# Mutating a nanobody against a metallopeptidase family protein

The target was a metallopeptidase family protein from the candidate phyla of bacteria, possibly one domain of the full protein. The site combined a helix face, a neighbouring strand with backbone available for hydrogen bonding, and nearby loops. All structures and binding outcomes here were predicted by computation, and none came from an assay.

Target sequence: MDHKDFETLIADAVNSLPQSIRDKIRNVAFLVDENTMGNLLGLYHGVPNTHKPLYHPFLPDTITIYRKTIEQEARSAGEQLEKVVKRVVWHEIGHHLGFGEKKIRELEKKWAKEERI

Starting nanobody: EVQLVESGGGVVQPGGSLRLSCAASGFTFSIDTMYWYRQAAGIERELIASIDSDGTTIYVDSVKGRFTISRDNSENTMYLQMNSLRAEDTGLYYCASLRIILPETLAGIMYWGQGTLVTVSS

A model of the two together, with the target as the first chain:
């Protein structure tokens, strides 16, 4: 791993979201997977519903982050690793909040304009 | 790479004792909250005990007074001392850690061990 560990990049990505979005995140666990699953960069598994703190009260929803696939994407695109991680984390957070792919892409642009850092 | 590896499982008679260990590598043990979960056949994993970085412990009612969780930061190891074991304690025992990012919402990074089997039988 480089000078900044991969898990720290995930934490930074979450903390870079606007406060209004961070307040809506509920009971989600990030898992870093060292294996690959095709070309997947990230995978959300759960029930996307903002009211779901009453659903699955002892097991969180999961967002799996595929380290090797993300590292390969960053290298092949010539992009900073933290930018790829942030894009993937934000996208999967969008699924956690209950949005479809088209809406998530719109929200990502809005979040980038409102980003604290 | 963060790894959690459980050991100490085995077969014991009712009323017996076992001590489980969870060896952690790849992170600072004193920063993370550590958990023991168990999974009996046919049911979901259940939390049984936790210990935070300050040493504060929480137990579910079914194990209070029989199980003791502890940690040794110099060995990067967490322990579960299980006494007065019962048949219903049979199952796979997992250690876990949630590295919390957003405390108020319980958003964080979760790590799991592979599990160690405990069988309580006569």
């Amino acid at each position: 791993m480089d000078h900044k560990d991969f898990e720290t990049l995930i934490a930074d990505a979450v903390n870079s979201l606007p406060q209004s979005i961070r307040d809506k995140i509920r009971n989600v666990a990030f898992l870093v997977d060292e294996n690959t699953m095709g070309n997947l960069l990230g995978l959300y598994h759960g029930v996307p519903n903002t009211h779901k703190p009453l659903y699955h009260p002892f097991l969180p929803d999961t967002i799996t982050i595929y380290r090797k696939t993300i590292e390969q994407e960053a290298r092949s695109a010539g992009e900073q690793l933290e930018k790829v991680v942030k894009r993937v984390v934000w996208h999967e957070i969008g699924h956690h909040l209950g949005f479809g792919e088209k809406k998530i892409r719109e929200l990502e642009k809005k979040w980038a304009k409102e980003e604290r850092i | 790479e963060v790894q959690l590896v459980e050991s100490g499982g085995g077969v014991v008679q009712p009323g017996g004792s076992l001590r489980l260990s969870c060896a952690a590598s790849g992170f600072t043990f004193s920063i993370d909250t550590m958990y023991w979960y168990r999974q009996a056949a046919g049911i979901e994993r259940e939390l049984i005990a936790s210990i935070d970085s300050d040493g504060t412990t929480i137990y579910v009612d079914s194990v209070k007074g029989r199980f003791t969780i502890s940690r040794d930061n110099s060995e990067n190891t967490m322990y579960l001392q299980m006494n007065s074991l019962r048949a219903e304690d049979t199952g796979l025992y997992y250690c876990a850690s949630l590295r919390i990012i957003l405390p108020e919402t319980l958003a964080g990074i979760m790590y799991w061990g592979q599990g160690t089997l405990v069988t309580v039988s006569s």

Residues are numbered sequentially along each chain, without an antibody numbering scheme. The starting binder relied on CDR3, its third variable loop. Its Thr105, Gly108 and Met110 made backbone hydrogen bonds along target Asn27, Val28 and Phe30, while its Ile101, Leu102, Ile109 and Tyr111 lay against the helical part of the site. Each candidate was made from, and compared with, the best design so far, called the parent.

1. Our model suggested that Ile101 to Asn with Leu106 to Phe hindered recognition of the target. Binder Ile101 had rested on target Ala11 and Val14, whereas Leu106 only grazed target Asn27 and Val28. The candidate could not be placed reliably. A polar amide plausibly suited that nonpolar helix patch poorly, although neither mutation was tested alone.

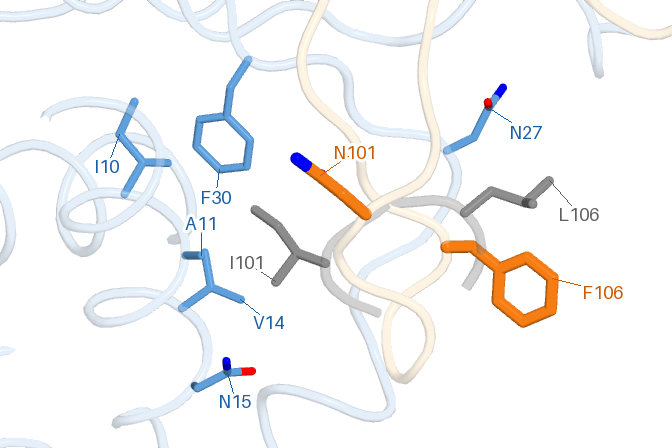
Ile101 to Asn and Leu106 to Phe, with old side chains in gray, new ones in orange, and target residues including Ala11, Val14 and Asn27 in blue. In every panel, a dashed line is a polar contact in that particular model; the text counts only contacts that most of the models share.

2. After Leu102 to Asn and Gly108 to Ser, the binder was predicted to bind more loosely. Leu102 had contacted target Val14 and Arg22, and the Gly108 backbone had bonded to target Val28 and Phe30. No dependable pose emerged. Losing nonpolar cover over Val14 was one possible cause, but the two effects could not be separated.

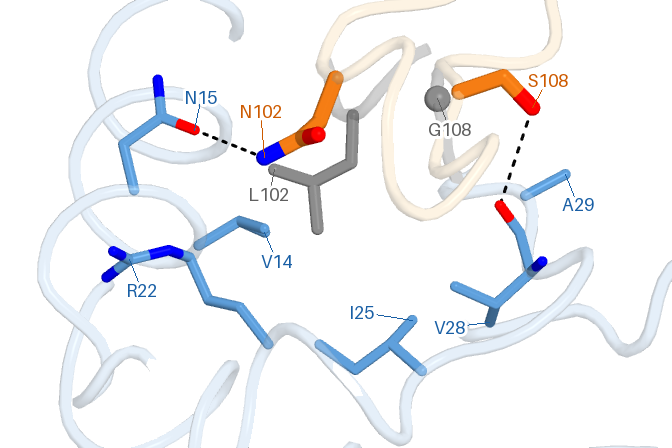
Leu102 to Asn and Gly108 to Ser beside target Val14, Arg22, Val28 and Ala29.

3. The variant with Leu106 to Tyr and Gly108 to Asp was expected to bind far less strongly. Binder Leu106 had been peripheral, but Gly108 sat directly against the target strand. The new pose was uncertain, so any explanation was an inference: a carboxylate at 108 may have been stripped of water without gaining a compensating partner.

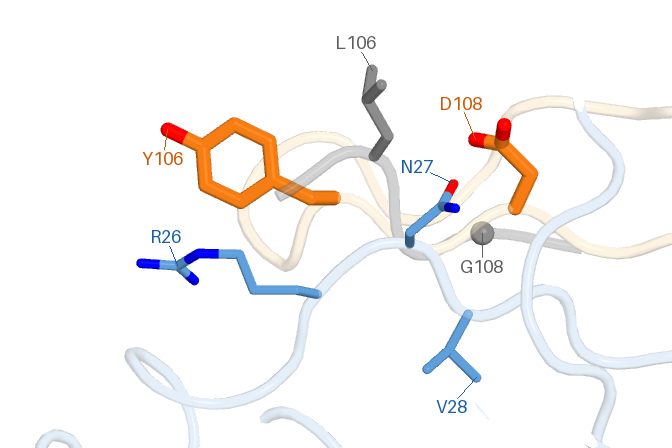
Leu106 to Tyr and Gly108 to Asp near target Arg26, Asn27 and Val28.

4. Let's talk about Leu102 to Met, Met110 to Trp and Tyr111 to Asn. Together they hurt predicted binding. In the parent, Leu102 met target Val14 and Arg22, Met110 lay over target Ala29 and Leu31, and Tyr111 leaned on target Glu7. The candidate had no trustworthy pose. A bulky indole might have crowded the strand, or the shorter Asn111 might have given up useful contact.

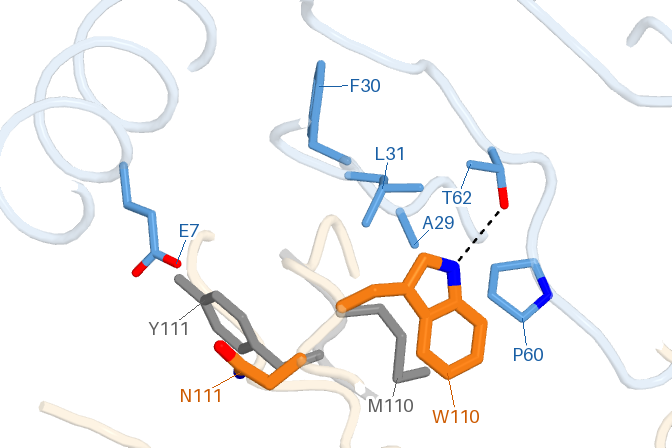
Met110 to Trp and Tyr111 to Asn with target Glu7, Ala29, Leu31 and Pro60.

5. Our model suggested that Ile58 to Tyr, in CDR2, had little effect on recognition. The isoleucine had made no consistent contact, while the tyrosine met target Phe58 in a shifted pose. Aromatic rings often pair favorably, but this contact brought no clear gain, and the starting design remained the parent.

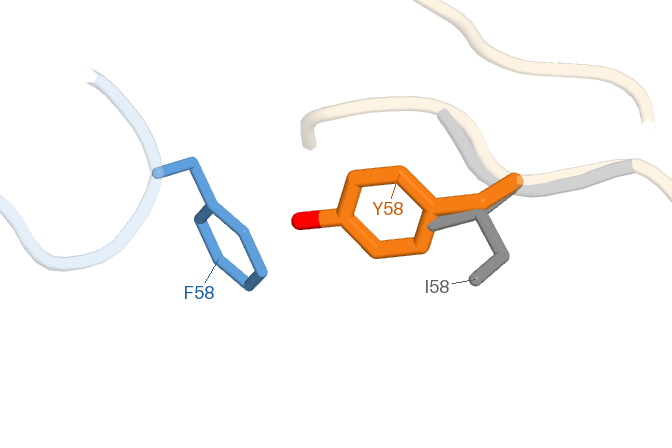
Binder Ile58 to Tyr beside target Phe58, with the old binder overlaid on the new pose.

6. After Ile58 to Tyr, Gly108 to Ser and Ile109 to Met, the binder was predicted to bind tighter. The pose shifted, and Tyr58 lay against target His56 and Phe58. Ser108 kept the backbone bonds to target Val28 and Phe30 and added contact with Ala29, while Met109 covered target Glu7, Ile10 and Phe30 as isoleucine had. Elsewhere, binder Leu47 reached target Leu59 and binder Leu98 reached target Pro60, though Met110 left target Leu31. Broader nonpolar contact with the target loop may have explained the gain. Tyr58 alone had been neutral, so at least one CDR3 mutation seemed necessary. All three were carried forward.

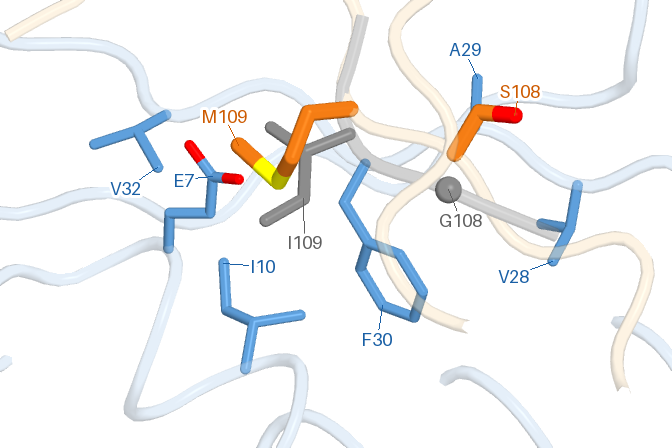
Gly108 to Ser and Ile109 to Met against target Glu7, Ile10, Val28, Ala29 and Phe30.

7. The variant with Arg99 to Lys and Leu102 to Val was expected to bind more strongly. Lys99 preserved arginine's salt bridge to target Glu7 and also nestled against that residue. Leu102 had touched target Val14 and Asn15; Val102 kept both and added Ala11, while binder Ile101 gained target Ile10. The smaller side chains may have let CDR3 settle closer to the helix, though neither could be credited alone. This candidate became the parent.

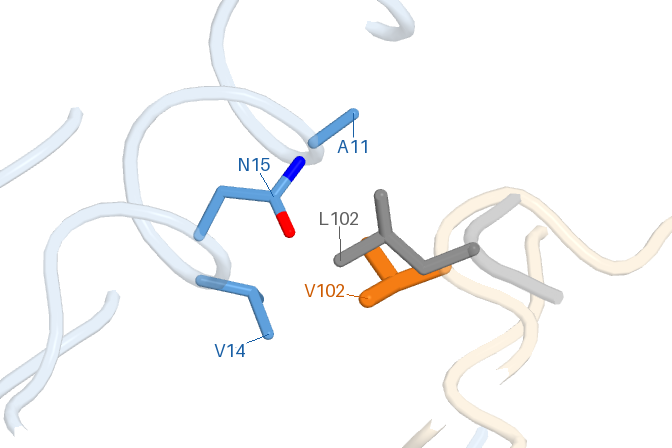
Leu102 to Val facing target Ala11, Val14 and Asn15.

8. Let's talk about Tyr35 to Asn, in CDR1, and Tyr58 to Arg. They left predicted binding about the same. Binder Asn35 lost tyrosine's faint contact with target Phe58 and Pro60, while Arg58 still rested on target Phe58, as a flat guanidinium group can. Binder Glu104 gained salt bridges to target Arg22 and Arg116, yet there was no net benefit, and the mutations were not kept.

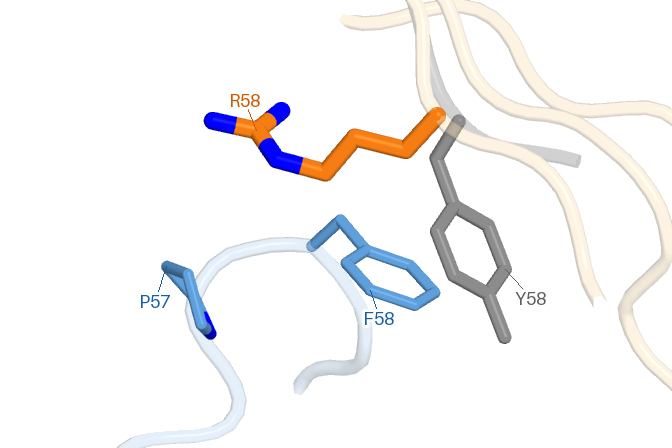
Binder Tyr58 to Arg next to target Pro57 and Phe58.

9. Our model suggested that Met109 to Leu with Met110 to Arg severely hindered recognition. Met109 had fitted against target Glu7 and Phe30, and Met110 had bonded to the Phe30 backbone while touching target Pro60. No reliable complex was obtained. Placing a charge in the largely nonpolar surroundings of 110 was a plausible cause, although leucine's different shape at 109 could also have mattered.

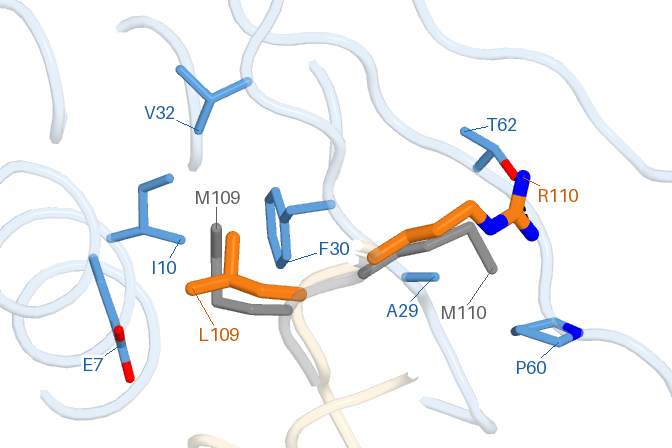
Met109 to Leu and Met110 to Arg among target Glu7, Ile10, Phe30 and Pro60.

10. After Val102 to Phe, the binder was predicted to bind more loosely. The ring retained target Val14 and Asn15 but lost Ala11, and binder Ile101 lost target Ile10. These were contacts gained in candidate 7. Because this mutation came alone, it supported the inference that bulk at 102 held CDR3 away from the helix.

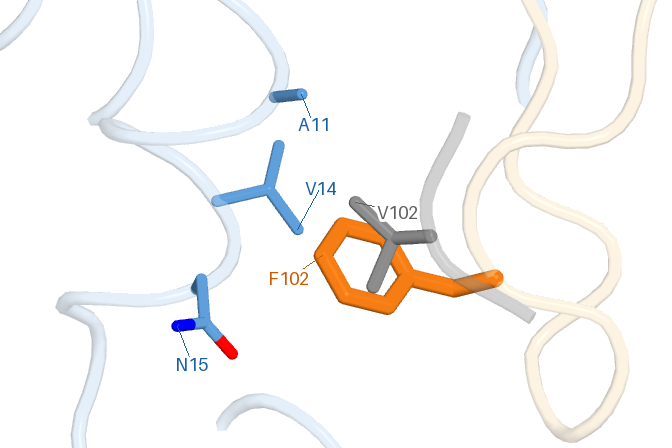
Val102 to Phe alongside target Ala11, Val14 and Asn15.

11. The variant with Leu98 to Arg and Ile101 to Gln was expected to bind far less strongly. Leu98 had covered target Pro60, and Ile101 had sat among target Glu7, Ile10 and Ala11. The candidate found no convincing placement. Both mutations put water-loving groups where hydrocarbon had met the target, so either could have been responsible. The result echoed the amide at 101 in candidate 1.

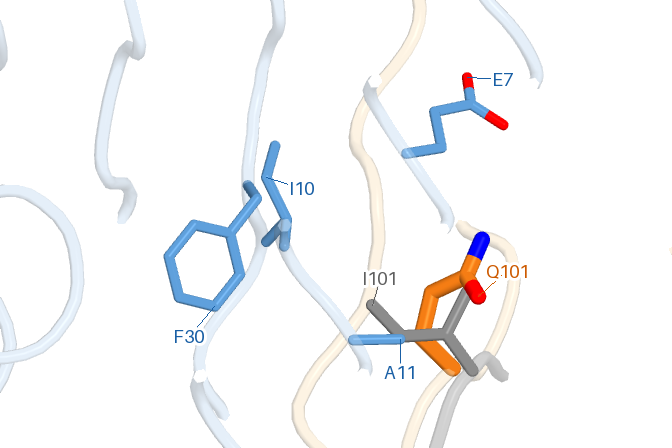
Ile101 to Gln with target Glu7, Ile10, Ala11 and Phe30.

12. Let's talk about Thr57 to Tyr. It made no appreciable difference to predicted binding. Neither residue at this CDR2 position held a lasting contact with the target, so the larger ring apparently had nothing to engage. The parent was retained.

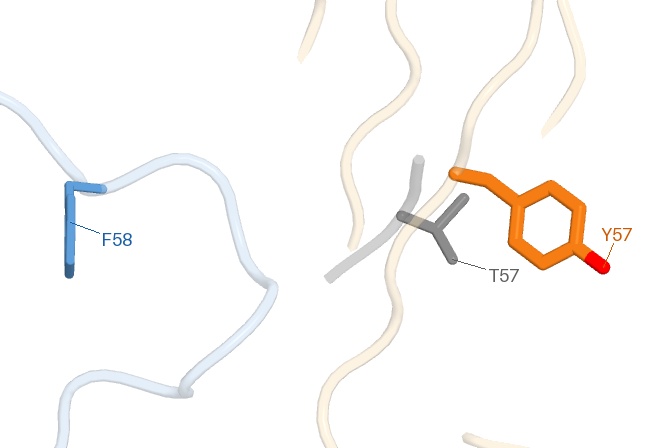
Thr57 to Tyr, shown with target Phe58.

13. Our model suggested that Ser50 to Asn left recognition essentially unaffected. Both small polar residues at this CDR2 position only brushed target Phe58. A mild substitution at the rim presumably changed little, and it was not carried forward.

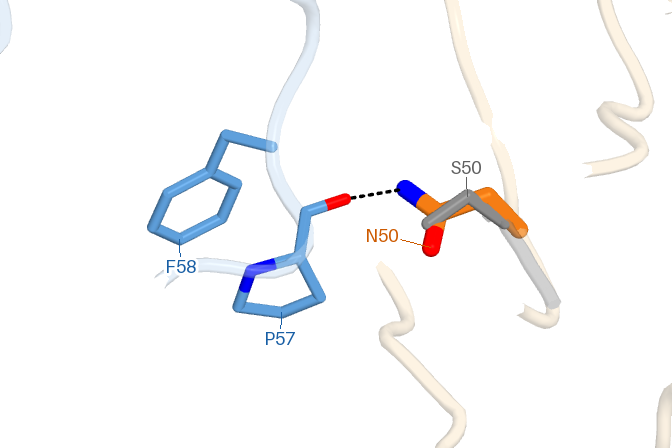
Ser50 to Asn near target Pro57 and Phe58.

14. After Tyr35 to His, the binder was predicted to bind much as before. Tyrosine had skimmed target Phe58 and Pro60, and histidine skimmed only Phe58. Together with Asn35 in candidate 8, this implied that the position contributed little in this parent, which kept its tyrosine.

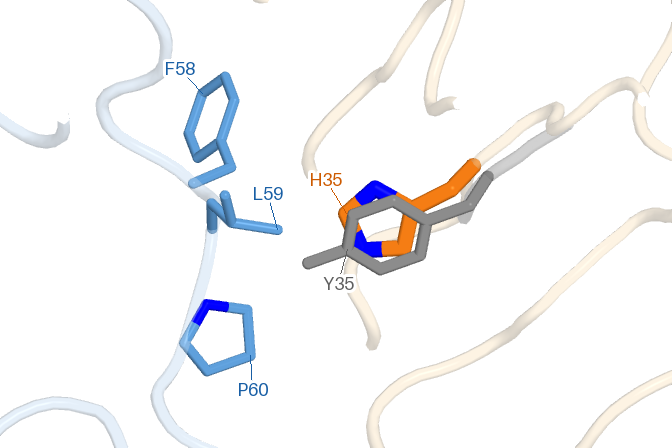
Tyr35 to His beside target Phe58, Leu59 and Pro60.

15. The variant with Val102 to Leu and Tyr111 to His was expected to bind less strongly. Leu102 kept target Val14 and Asn15 but gave up Ala11. His111 hydrogen-bonded to target Glu7 as tyrosine had, yet binder Lys99 and Ile101 both lost contact with Glu7, including the lysine's salt bridge. The outcome fitted a preference for valine at 102, but His111 might equally have unsettled its neighbours.

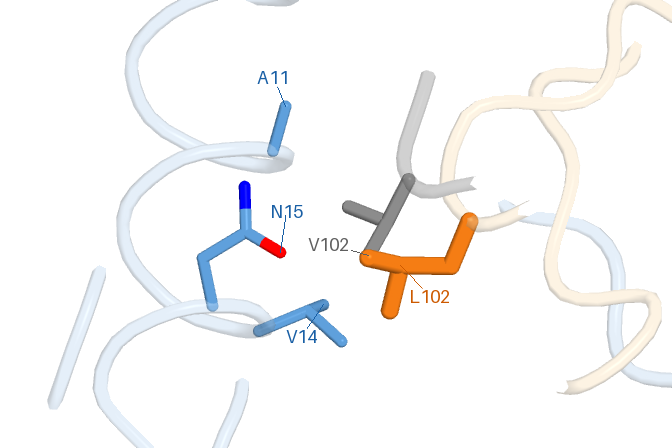
Val102 to Leu opposite target Ala11, Val14 and Asn15.

16. Let's talk about Tyr58 to Met, Leu98 to Val and Met109 to Arg. They hurt predicted binding badly. The original residues had met target Phe58, Pro60, and the pair Glu7 and Phe30, respectively, and the new contacts could not be assigned with confidence. Although arginine might seem a natural partner for Glu7, its charge may have been costly to bury beside Phe30. The other mutations could also have loosened the hold on the target loop.

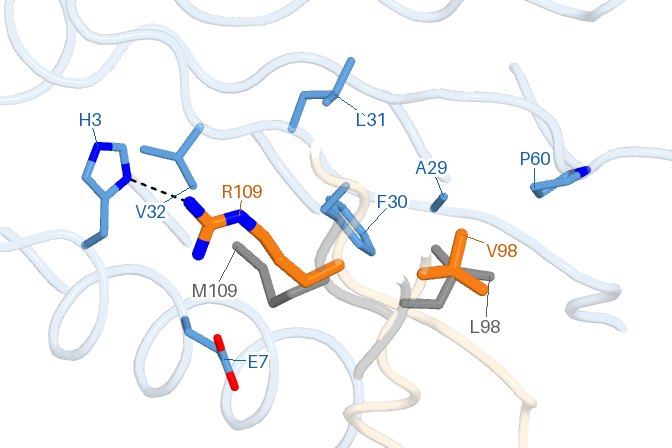
Leu98 to Val and Met109 to Arg with target Glu7, Phe30, Val32 and Pro60.

17. Our model suggested that Ala107 to Tyr greatly hindered recognition. Alanine had made only slight contact with target Val14, Val28 and Phe30, and with tyrosine no credible pose remained. The methyl group probably faced a tight space between helix and strand that could not take a ring. Light contact evidently did not mean spare room.

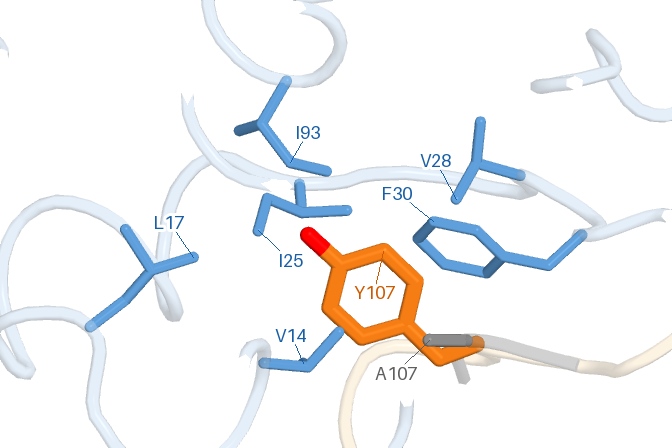
Ala107 to Tyr amid target Val14, Leu17, Ile25, Val28 and Phe30.

18. After Met110 to Leu, the binder was predicted to bind tighter. The backbone bond to target Phe30 persisted, while the side chain exchanged target Pro60 for Leu59. Binder Trp112 also reached Leu59, binder Tyr58 gained target Pro57, and binder Glu104 formed a salt bridge with target Arg22. The branched, less flexible leucine may have fitted the target loop more snugly. The mutation was kept.

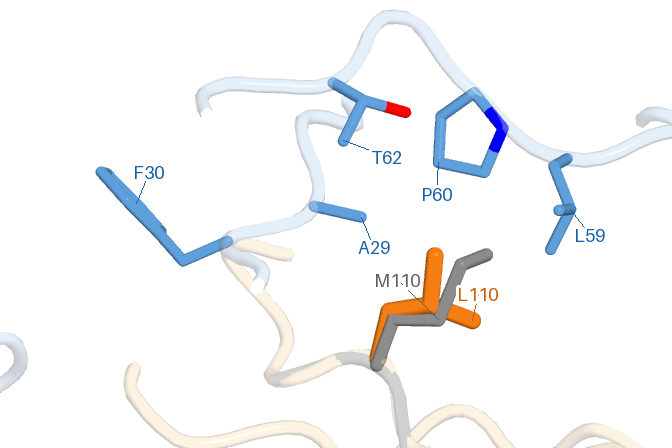
Met110 to Leu beside target Ala29, Phe30, Leu59 and Pro60.

Candidate 18 was the best design overall, carrying Ile58 to Tyr, Arg99 to Lys, Leu102 to Val, Gly108 to Ser, Ile109 to Met and Met110 to Leu. It was predicted to bind far better than the starting nanobody, with moderate confidence in the modelled interface.

Final nanobody: EVQLVESGGGVVQPGGSLRLSCAASGFTFSIDTMYWYRQAAGIERELIASIDSDGTTYYVDSVKGRFTISRDNSENTMYLQMNSLRAEDTGLYYCASLKIIVPETLASMLYWGQGTLVTVSS

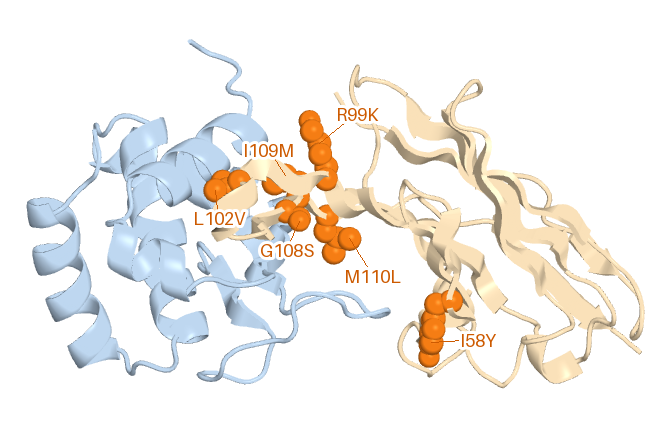
The whole final complex, with the target in pale blue, the binder in pale orange and side chains that differ from the start as orange spheres.

The predictions favored a CDR3 that paired its backbone with target Asn27, Val28 and Phe30 through binder positions 105, 108 and 110. On the helix side, they favored nonpolar residues of fitting size: isoleucine at 101, compact valine at 102, small alanine at 107 and methionine at 109. Binder Lys99 and Tyr111 supplied polar partners for target Glu7, and binder Glu104 paired with target Arg22. The target loop from Pro57 to Pro60 was best met by nonpolar and aromatic residues, notably binder Leu110, supported by Leu98, Tyr58 and the framework's Tyr37, Leu47 and Trp112.

The clearest things to avoid were large rings at binder positions 102 and 107, each tested alone. The predictions also disfavored candidates with amides at 101 or 102, or charges at 98, 108, 109 or 110, although these always came with other mutations. The substitutions tried at 35, 50 and 57 made little predicted difference.